A nanobody against elongation factor Ts

The binder covers a patch of helix, strand and loop on elongation factor Ts from Candidatus Giovannonibacteria. All structures and binding effects here are computed, and none has been measured.

Target sequence: MTVSADSVKRLRELTGASVALCKKALEEAEGDTDKAIALLQKSSEAVALKKAERKTGAGVIDSYIHVNRRVGVLLELRCETDFVAKNAEFQALAHDLALHIAGMAPEDVIALMAQPYVKDPSTSIEELIKRAIGRFGEKIEVARFTRYEV

Starting nanobody: QVQLVESGGGVVQPGRSLRLSCAASGSIFRIYATGWYRQAPGKQRELVASILVPLDIINYADSVKGRFTISRDNSKNTMYLQMNSLKPEDTAVYYCYAIAITSPRASPSEAKAYWGQGTQVTVSS

The two are predicted to dock like this:
């Protein structure tokens, strides 16, 4: 598994990749520079795919004020397009989440995502949102919320 | 340890009524949500009714609205499901559940779900 310093230097000059990546690629390619280049291209493509993120450019703000006027919630639920944001089922999801937050009082979004859903306790809020992502075909996320109680 | 025990299931004719009970026991400090699910043979489990306890908000599945009533008796730590005008499609195992904390030091964010073992309801001629 020994790779010469000259081979690593040459591959780095050809590809622009780090010394560590070039050494690893040459070790996997058993010193074959053409194979090492191909391995570096596949690795770069895999990293680019992992870094590809969908943007949530749309969504709704929803709220819940309890009838006693002592508990209130404001929630931002985001998706990718106005088509989903205007969908009645998406808006119902936002309201259901606001109601859940009002009753379950999570500290922040991380805590919210881990909580069992009040209407389906076999499902976490995270799983509920993943199910919605599957149904709508868009990235959906709780961006933020606030809860007041007097 | 938390235990939920259902009772009141049985075999009845269509159009009749049953009342299910769910008694909660063990180290429960506070209940945040409670309700009933059912599962018919070969079907997925579905929500029947729920109570979001701090806000006293009740939700029913569309298929049971107007026929079923969920309620609680705080003095007995017991929840009930009154099932009127029963139909063959109501045949299922009925499970109660609670979302609760078991320690006064626990926050609402630490609440966990607990399930009963189920009670069979069969509606047939």
């Amino acid at each position: 598994m020994t790779v010469s310093a000259d081979s690593v230097k040459r591959l780095r000059e050809l590809t622009g990749a780090s010394v560590a990546l070039c050494k690893k690629a040459l070790e996997e390619a058993e010193g074959d520079t053409d194979k090492a280049i191909a391995l570096l291209q596949k690795s770069s493509e895999a990293v680019a795919l992992k870094k590809a993120e969908r943007k949530t450019g749309a969504g709704v703000i929803d709220s819940y004020i309890h009838v006693n006027r002592r508990v209130g919630v404001l929630l931002e639920l985001r998706c990718e397009t106005d088509f989903v944001a205007k969908n009645a089922e998406f808006q119902a999801l936002a309201h259901d989440l606001a109601l859940h937050i009002a009753g379950m009082a999570p500290e922040d979004v991380i805590a919210l995502m881990a909580q069992p859903y009040v209407k389906d306790p076999s499902t976490s809020i995270e799983e509920l949102i993943k199910r919605a992502i599957g149904r709508f075909g868009e990235k959906i996320e709780v961006a933020r919320f606030t809860r007041y109680e007097v | 340890q938390v235990q939920l025990v259902e009772s009141g299931g049985g075999v009845v004719q269509p159009g009749r009524s049953l009342r299910l009970s769910c008694a909660a026991s063990g180290s429960i400090f506070r209940i945040y949500a409670t309700g009933w699910y059912r599962q018919a043979p070969g079907k997925q489990r579905e929500l029947v009714a729920s109570i979001l306890v701090p806000l006293d908000i009740i939700n029913y599945a569309d298929s049971v609205k107007g026929r079923f009533t969920i309620s609680r008796d705080n003095s007995k730590n017991t929840m009930y499901l009154q099932m009127n005008s029963l139909k063959p499609e109501d045949t299922a195992v009925y499970y109660c559940y609670a979302i609760a904390i078991t320690s006064p030091r626990a926050s609402p964010s630490e609440a966990k779900a607990y399930w009963g073992q189920g009670t069979q309801v069969t509606v047939s001629s």

Residues are numbered sequentially along each chain, without an antibody numbering scheme. Each trial mutates the binder's parent sequence, meaning the best design so far, and is compared with it.

Trial 1. Let's talk about Ile57Trp + Lys112Met. The pair is predicted to hurt binding. In CDR2, Ile57 only grazes target Tyr64, His66 and Leu99, whereas tryptophan rests against Leu99 and Lys119. In CDR3, methionine brushes target Pro116 where lysine had no lasting partner. These added contacts do not explain the setback, and the parent stays.

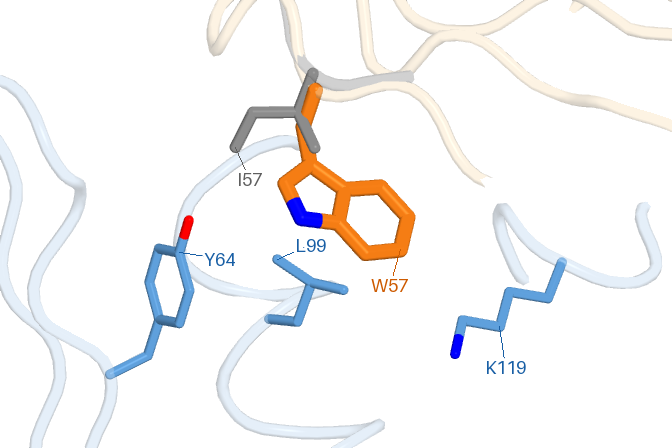
Ile57Trp near target Tyr64, Leu99 and Lys119, with the old side chain gray, the new one orange and target residues blue. In every panel, a dashed line is a polar contact in that particular model; the discussion ignores those that don't recur across predictions.

Trial 2. There is reason to expect that Tyr32Arg + Tyr97Glu makes binding much weaker. In the parent, CDR1's Tyr32 leans on target Met104, while CDR3's Tyr97 meets target Pro121 and hydrogen-bonds to the Val118 backbone. The variant cannot be placed reliably. Charged side chains may suit these largely nonpolar partners poorly.

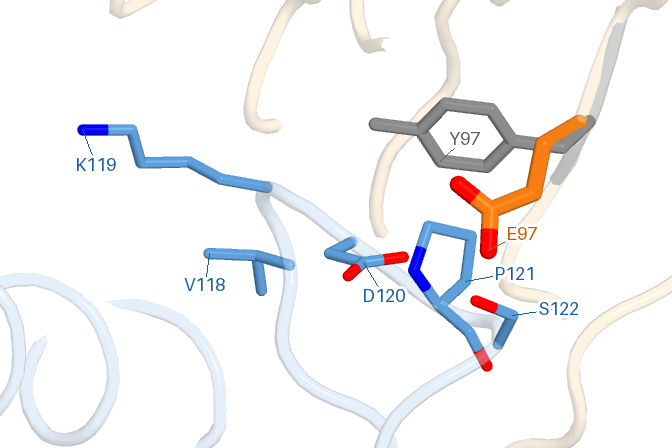
Tyr97Glu, overlaid on the parent's pose, beside target Val118 and Pro121.

Trial 3. The Tyr32Ser + Leu55Tyr variant is likely to bind far less avidly than the parent sequence. CDR2's Leu55 normally nestles against target His66, Ala102 and Gly103, its backbone hydrogen-bonding to His66. No trustworthy complex emerges. Tyrosine might crowd that spot, or serine might be too short to cover target Met104.

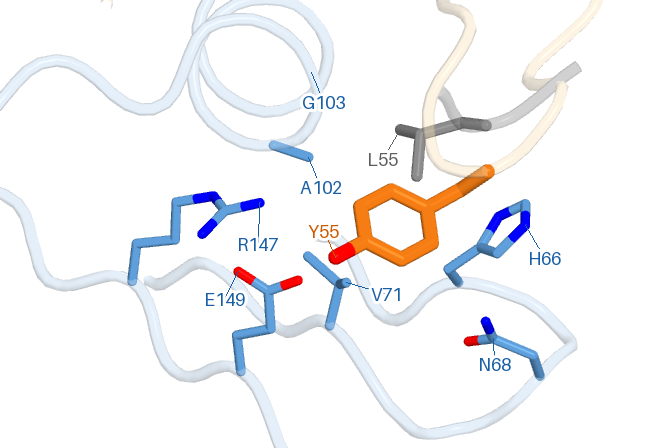
Leu55Tyr near target His66, Val71, Ala102 and Gly103.

Trial 4. Relative to the parent sequence, Ser109Tyr + Lys112Leu seems to disfavor complex formation in the model. CDR3's Tyr109 lies against target Glu107, Ala111 and Gln115, which serine only skims. Binder position 112 has no lasting partner either way. The contacts offer no reason for the decline.

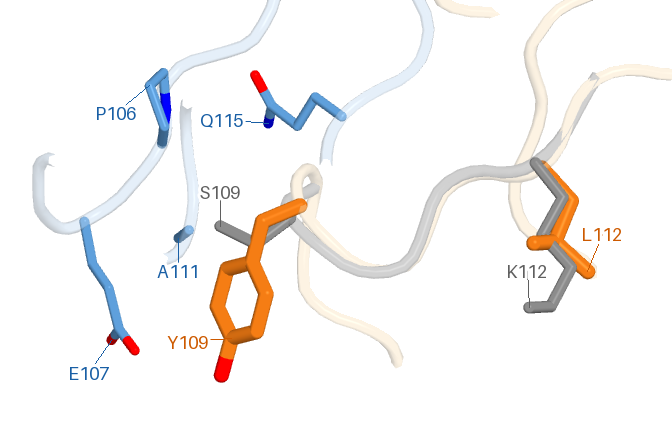
Ser109Tyr + Lys112Leu, with target Pro106, Glu107, Ala111 and Gln115.

Trial 5. Let's talk about Tyr97Arg + Ala113Leu. The predicted harm to binding is large. Both original CDR3 residues touch target Pro121, and the variant has no dependable pose. Arginine gives up a ring suited to lying against proline, and leucine may need more room than alanine's place allows.

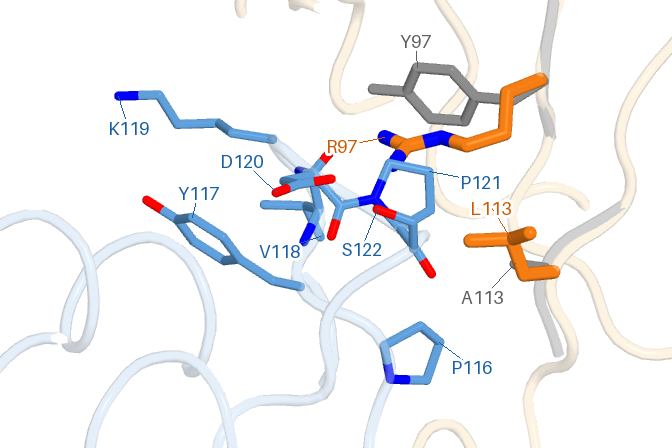
Tyr97Arg + Ala113Leu, overlaid on the parent's pose, along the target loop from Pro116 to Ser122.

Trial 6. There is reason to expect that Asn59Asp + Arg105Gly makes binding stronger. CDR2's Asn59 already touches target Lys119, and the similarly shaped but negative aspartate adds a salt bridge. CDR3 position 105 has no persistent contact before or after. The bridge is a plausible cause, though glycine could alter the loop. Both mutations enter the parent sequence.

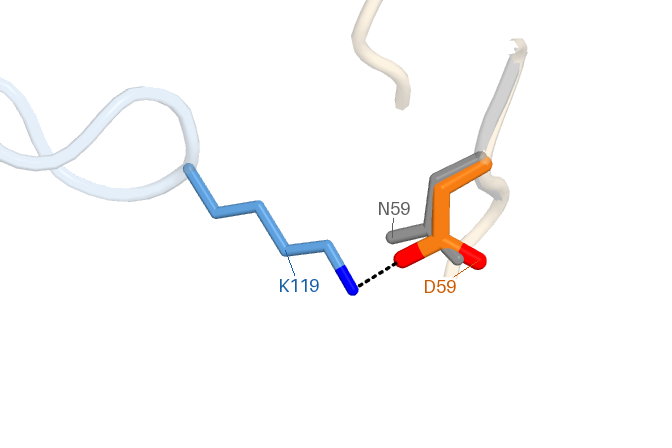
Asn59Asp beside target Lys119.

Trial 7. The Asp59Asn + Lys112Glu variant is likely to bind much less avidly than the parent sequence. Asn59 loses the salt bridge and hardly reaches target Lys119, while Glu112 finds no regular partner. This supports a role for the bridge, but the charge reversal at binder position 112 prevents a clean test.

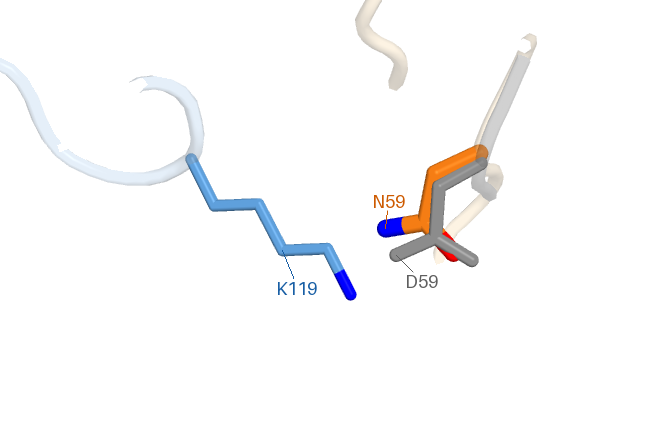
Asp59Asn beside target Lys119.

Trial 8. Relative to the parent sequence, Tyr97Asp + Ser107Gln is predicted to strongly disfavor complex formation. Asp97 loses the hydrogen bond to target Val118 and only brushes Pro121, probably because it is too short to replace tyrosine. CDR3 position 107 grazes target Glu107 in both designs. Binder Asp59 also loosens against target Lys119.

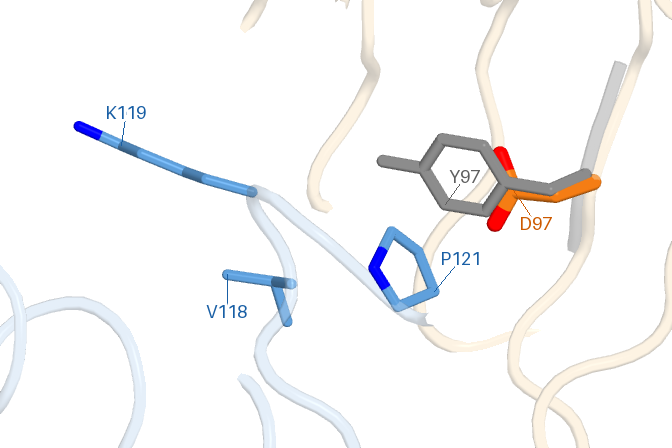
Tyr97Asp near target Val118, Lys119 and Pro121.

Trial 9. Let's talk about Leu55Trp + Tyr97Thr. The pair hurts modelled binding. Trp55 keeps leucine's contacts with target His66, Val71, Ala102 and Gly103, but the backbone hydrogen bond to His66 goes. Thr97 still touches target Pro121 but makes no bond to Val118. Either loss could matter, even though neighboring residues gain contacts.

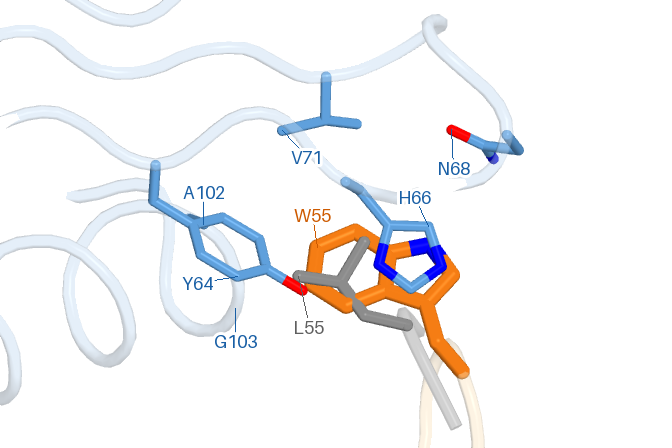
Leu55Trp among target His66, Val71, Ala102 and Gly103.

Trial 10. There is reason to expect that Ser50Tyr + Ile101Thr strengthens binding. CDR2's Ser50 scarcely reaches target Lys119, whereas tyrosine settles against it, and aromatic rings suit lysine's long carbon chain. CDR3 position 101 has no lasting contact in either form. Binder Asp59 loses its salt bridge to target Lys119, so that bridge appears dispensable here. Both mutations are carried forward.

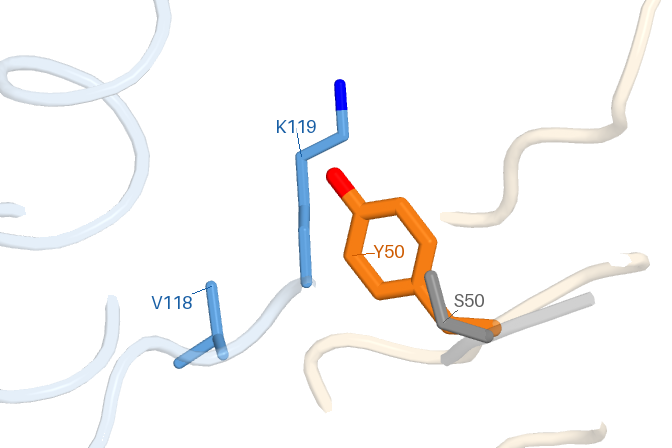
Ser50Tyr beside target Val118 and Lys119.

Trial 11. The Ala33His + Ile57His variant is likely to bind far less avidly than the parent sequence. CDR1's His33 keeps alanine's contact with target Val118 and hydrogen-bonds to its backbone, but binder Tyr97 loses its own bond there. His57 retains target Leu99 while giving up Tyr64 and His66. Binder Tyr50 and framework Tyr37 also lose interactions with target Lys119. One new bond apparently cannot offset this wider disruption.

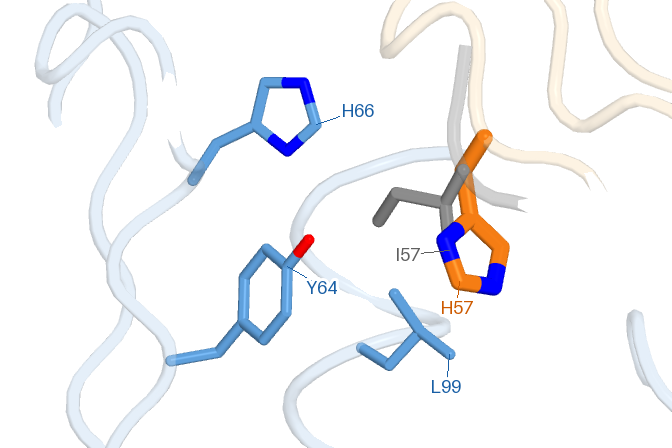
Ile57His near target Tyr64, His66 and Leu99.

Trial 12. Relative to the parent sequence, Tyr32Ile + Tyr97Trp seems to disfavor the modelled complex. Ile32 still meets target Met104 and Trp97 still meets target Pro121, but the bond to Val118 disappears. Binder Ala33 and Leu52 also slip off that valine. An aromatic ring alone may be insufficient at position 97 without tyrosine's hydroxyl.

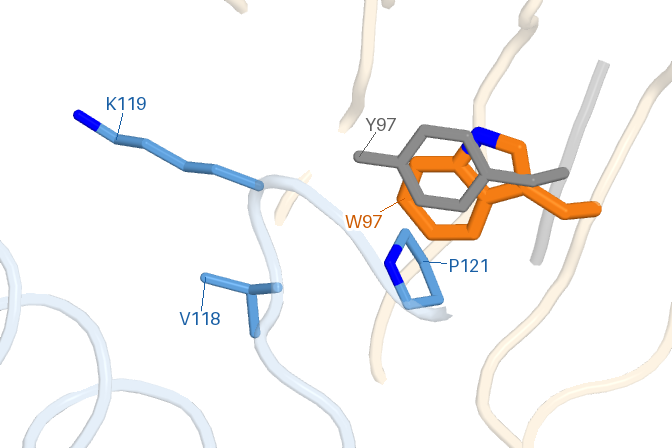
Tyr97Trp near target Val118, Lys119 and Pro121.

Trial 13. Let's talk about Pro108Tyr + Ser109Ala. The pair is predicted to help binding. CDR3's Pro108 rests on target Met104, whereas tyrosine spans His100, Met104, Gln115 and Pro116 and hydrogen-bonds to the Pro116 backbone. Ala109, like serine, makes only glancing contact. The binder shifts, and its Leu55 leaves target Ala102 and Gly103. Tyrosine's reach from helix to loop probably explains the gain, although it is not tested alone. Both mutations join the parent.

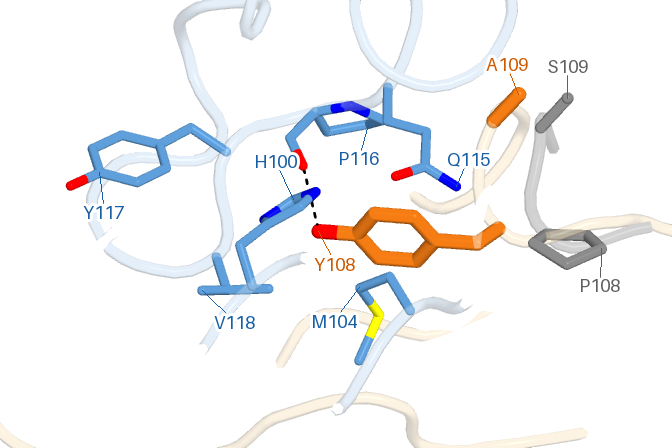
Pro108Tyr + Ser109Ala, with target His100, Met104, Gln115 and Pro116.

Trial 14. There is reason to expect that Tyr108Trp + Ala113Gly makes binding much weaker. Trp108 reaches target Val118 but loses His100 and the hydrogen bond to Pro116. Gly113, lacking alanine's methyl group, no longer holds target Pro121, and binder Tyr32 leaves target Met104. The missing hydroxyl and the missing methyl are both plausible causes.

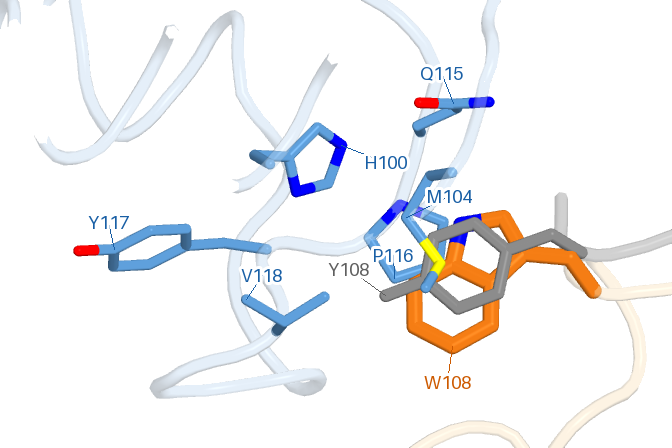
Tyr108Trp among target His100, Met104, Pro116 and Val118.

Trial 15. The Tyr50Ala + Ile57Ser variant is likely to bind much less avidly than the parent sequence. Ala50 loses hold of target Lys119. Ser57 merely skims target Leu99, where isoleucine lies against Tyr64, His66 and Ala102. The binder moves, perhaps because both smaller side chains leave gaps beneath CDR2.

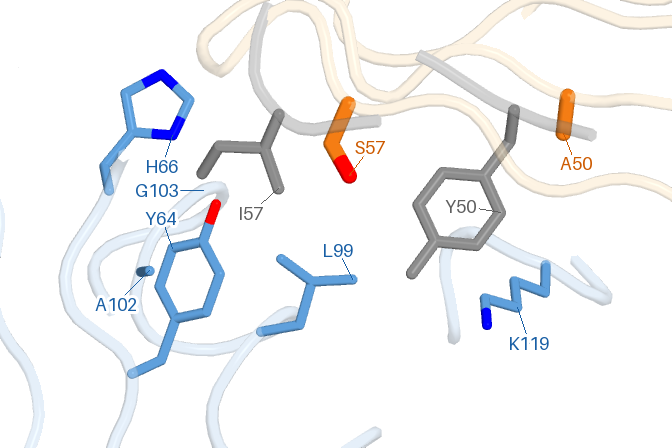
Tyr50Ala + Ile57Ser, with target Tyr64, His66, Leu99, Ala102 and Lys119.

Trial 16. Relative to the parent sequence, Leu52Ile + Leu55Asn is predicted to disfavor complex formation. CDR2's Ile52 keeps target Gly103 and Val118 but loses Met104. Asn55 preserves the backbone hydrogen bond to target His66, yet no longer sits snugly against His66 and Val71. Leucine's shape and nonpolar surface may matter at either position.

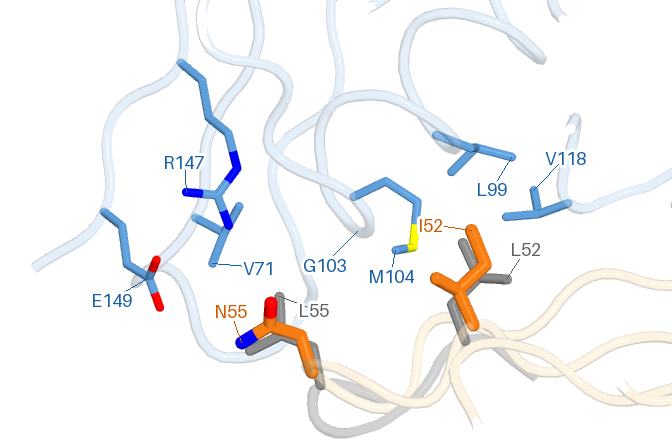
Leu52Ile + Leu55Asn, with target Val71, Gly103, Met104 and Val118.

The best design comes from trial 13 and is predicted to bind far better than the starting nanobody, with a confidently modelled interface. It carries Ser50Tyr + Asn59Asp + Ile101Thr + Arg105Gly + Pro108Tyr + Ser109Ala.

Final sequence: QVQLVESGGGVVQPGRSLRLSCAASGSIFRIYATGWYRQAPGKQRELVAYILVPLDIIDYADSVKGRFTISRDNSKNTMYLQMNSLKPEDTAVYYCYAIATTSPGASYAEAKAYWGQGTQVTVSS

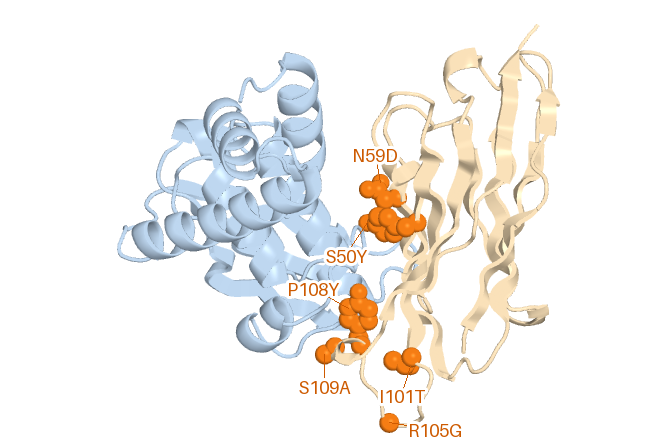
The final complex, with the target pale blue, the binder pale orange and side chains that differ from the start as orange spheres.

The predictions favor a binder that grips the target loop from Gln115 to Pro121 with tyrosines. Binder Tyr37, Tyr97 and Tyr108 hydrogen-bond to the backbone of target Lys119, Val118 and Pro116, respectively, while binder Tyr50 lies against Lys119. They also favor aliphatic side chains at binder positions 52, 55 and 57, covering the target helix around Gly103 and nearby Tyr64, His66 and Val71. Binder Tyr32 against target Met104, and binder Ile99 and Ala113 against target Pro121, round out this core. The case for binder Asp59 is less secure, since it ends up without its salt bridge and near the like-charged target Asp96.

Because mutations come in pairs, single-position preferences remain inferences. With that caution, the predictions argue against replacing binder Tyr97, especially with a charged residue, against shrinking Tyr50, against polar residues or large rings at 55 and 57, and against extra bulk that costs a hydrogen bond to the target's backbone.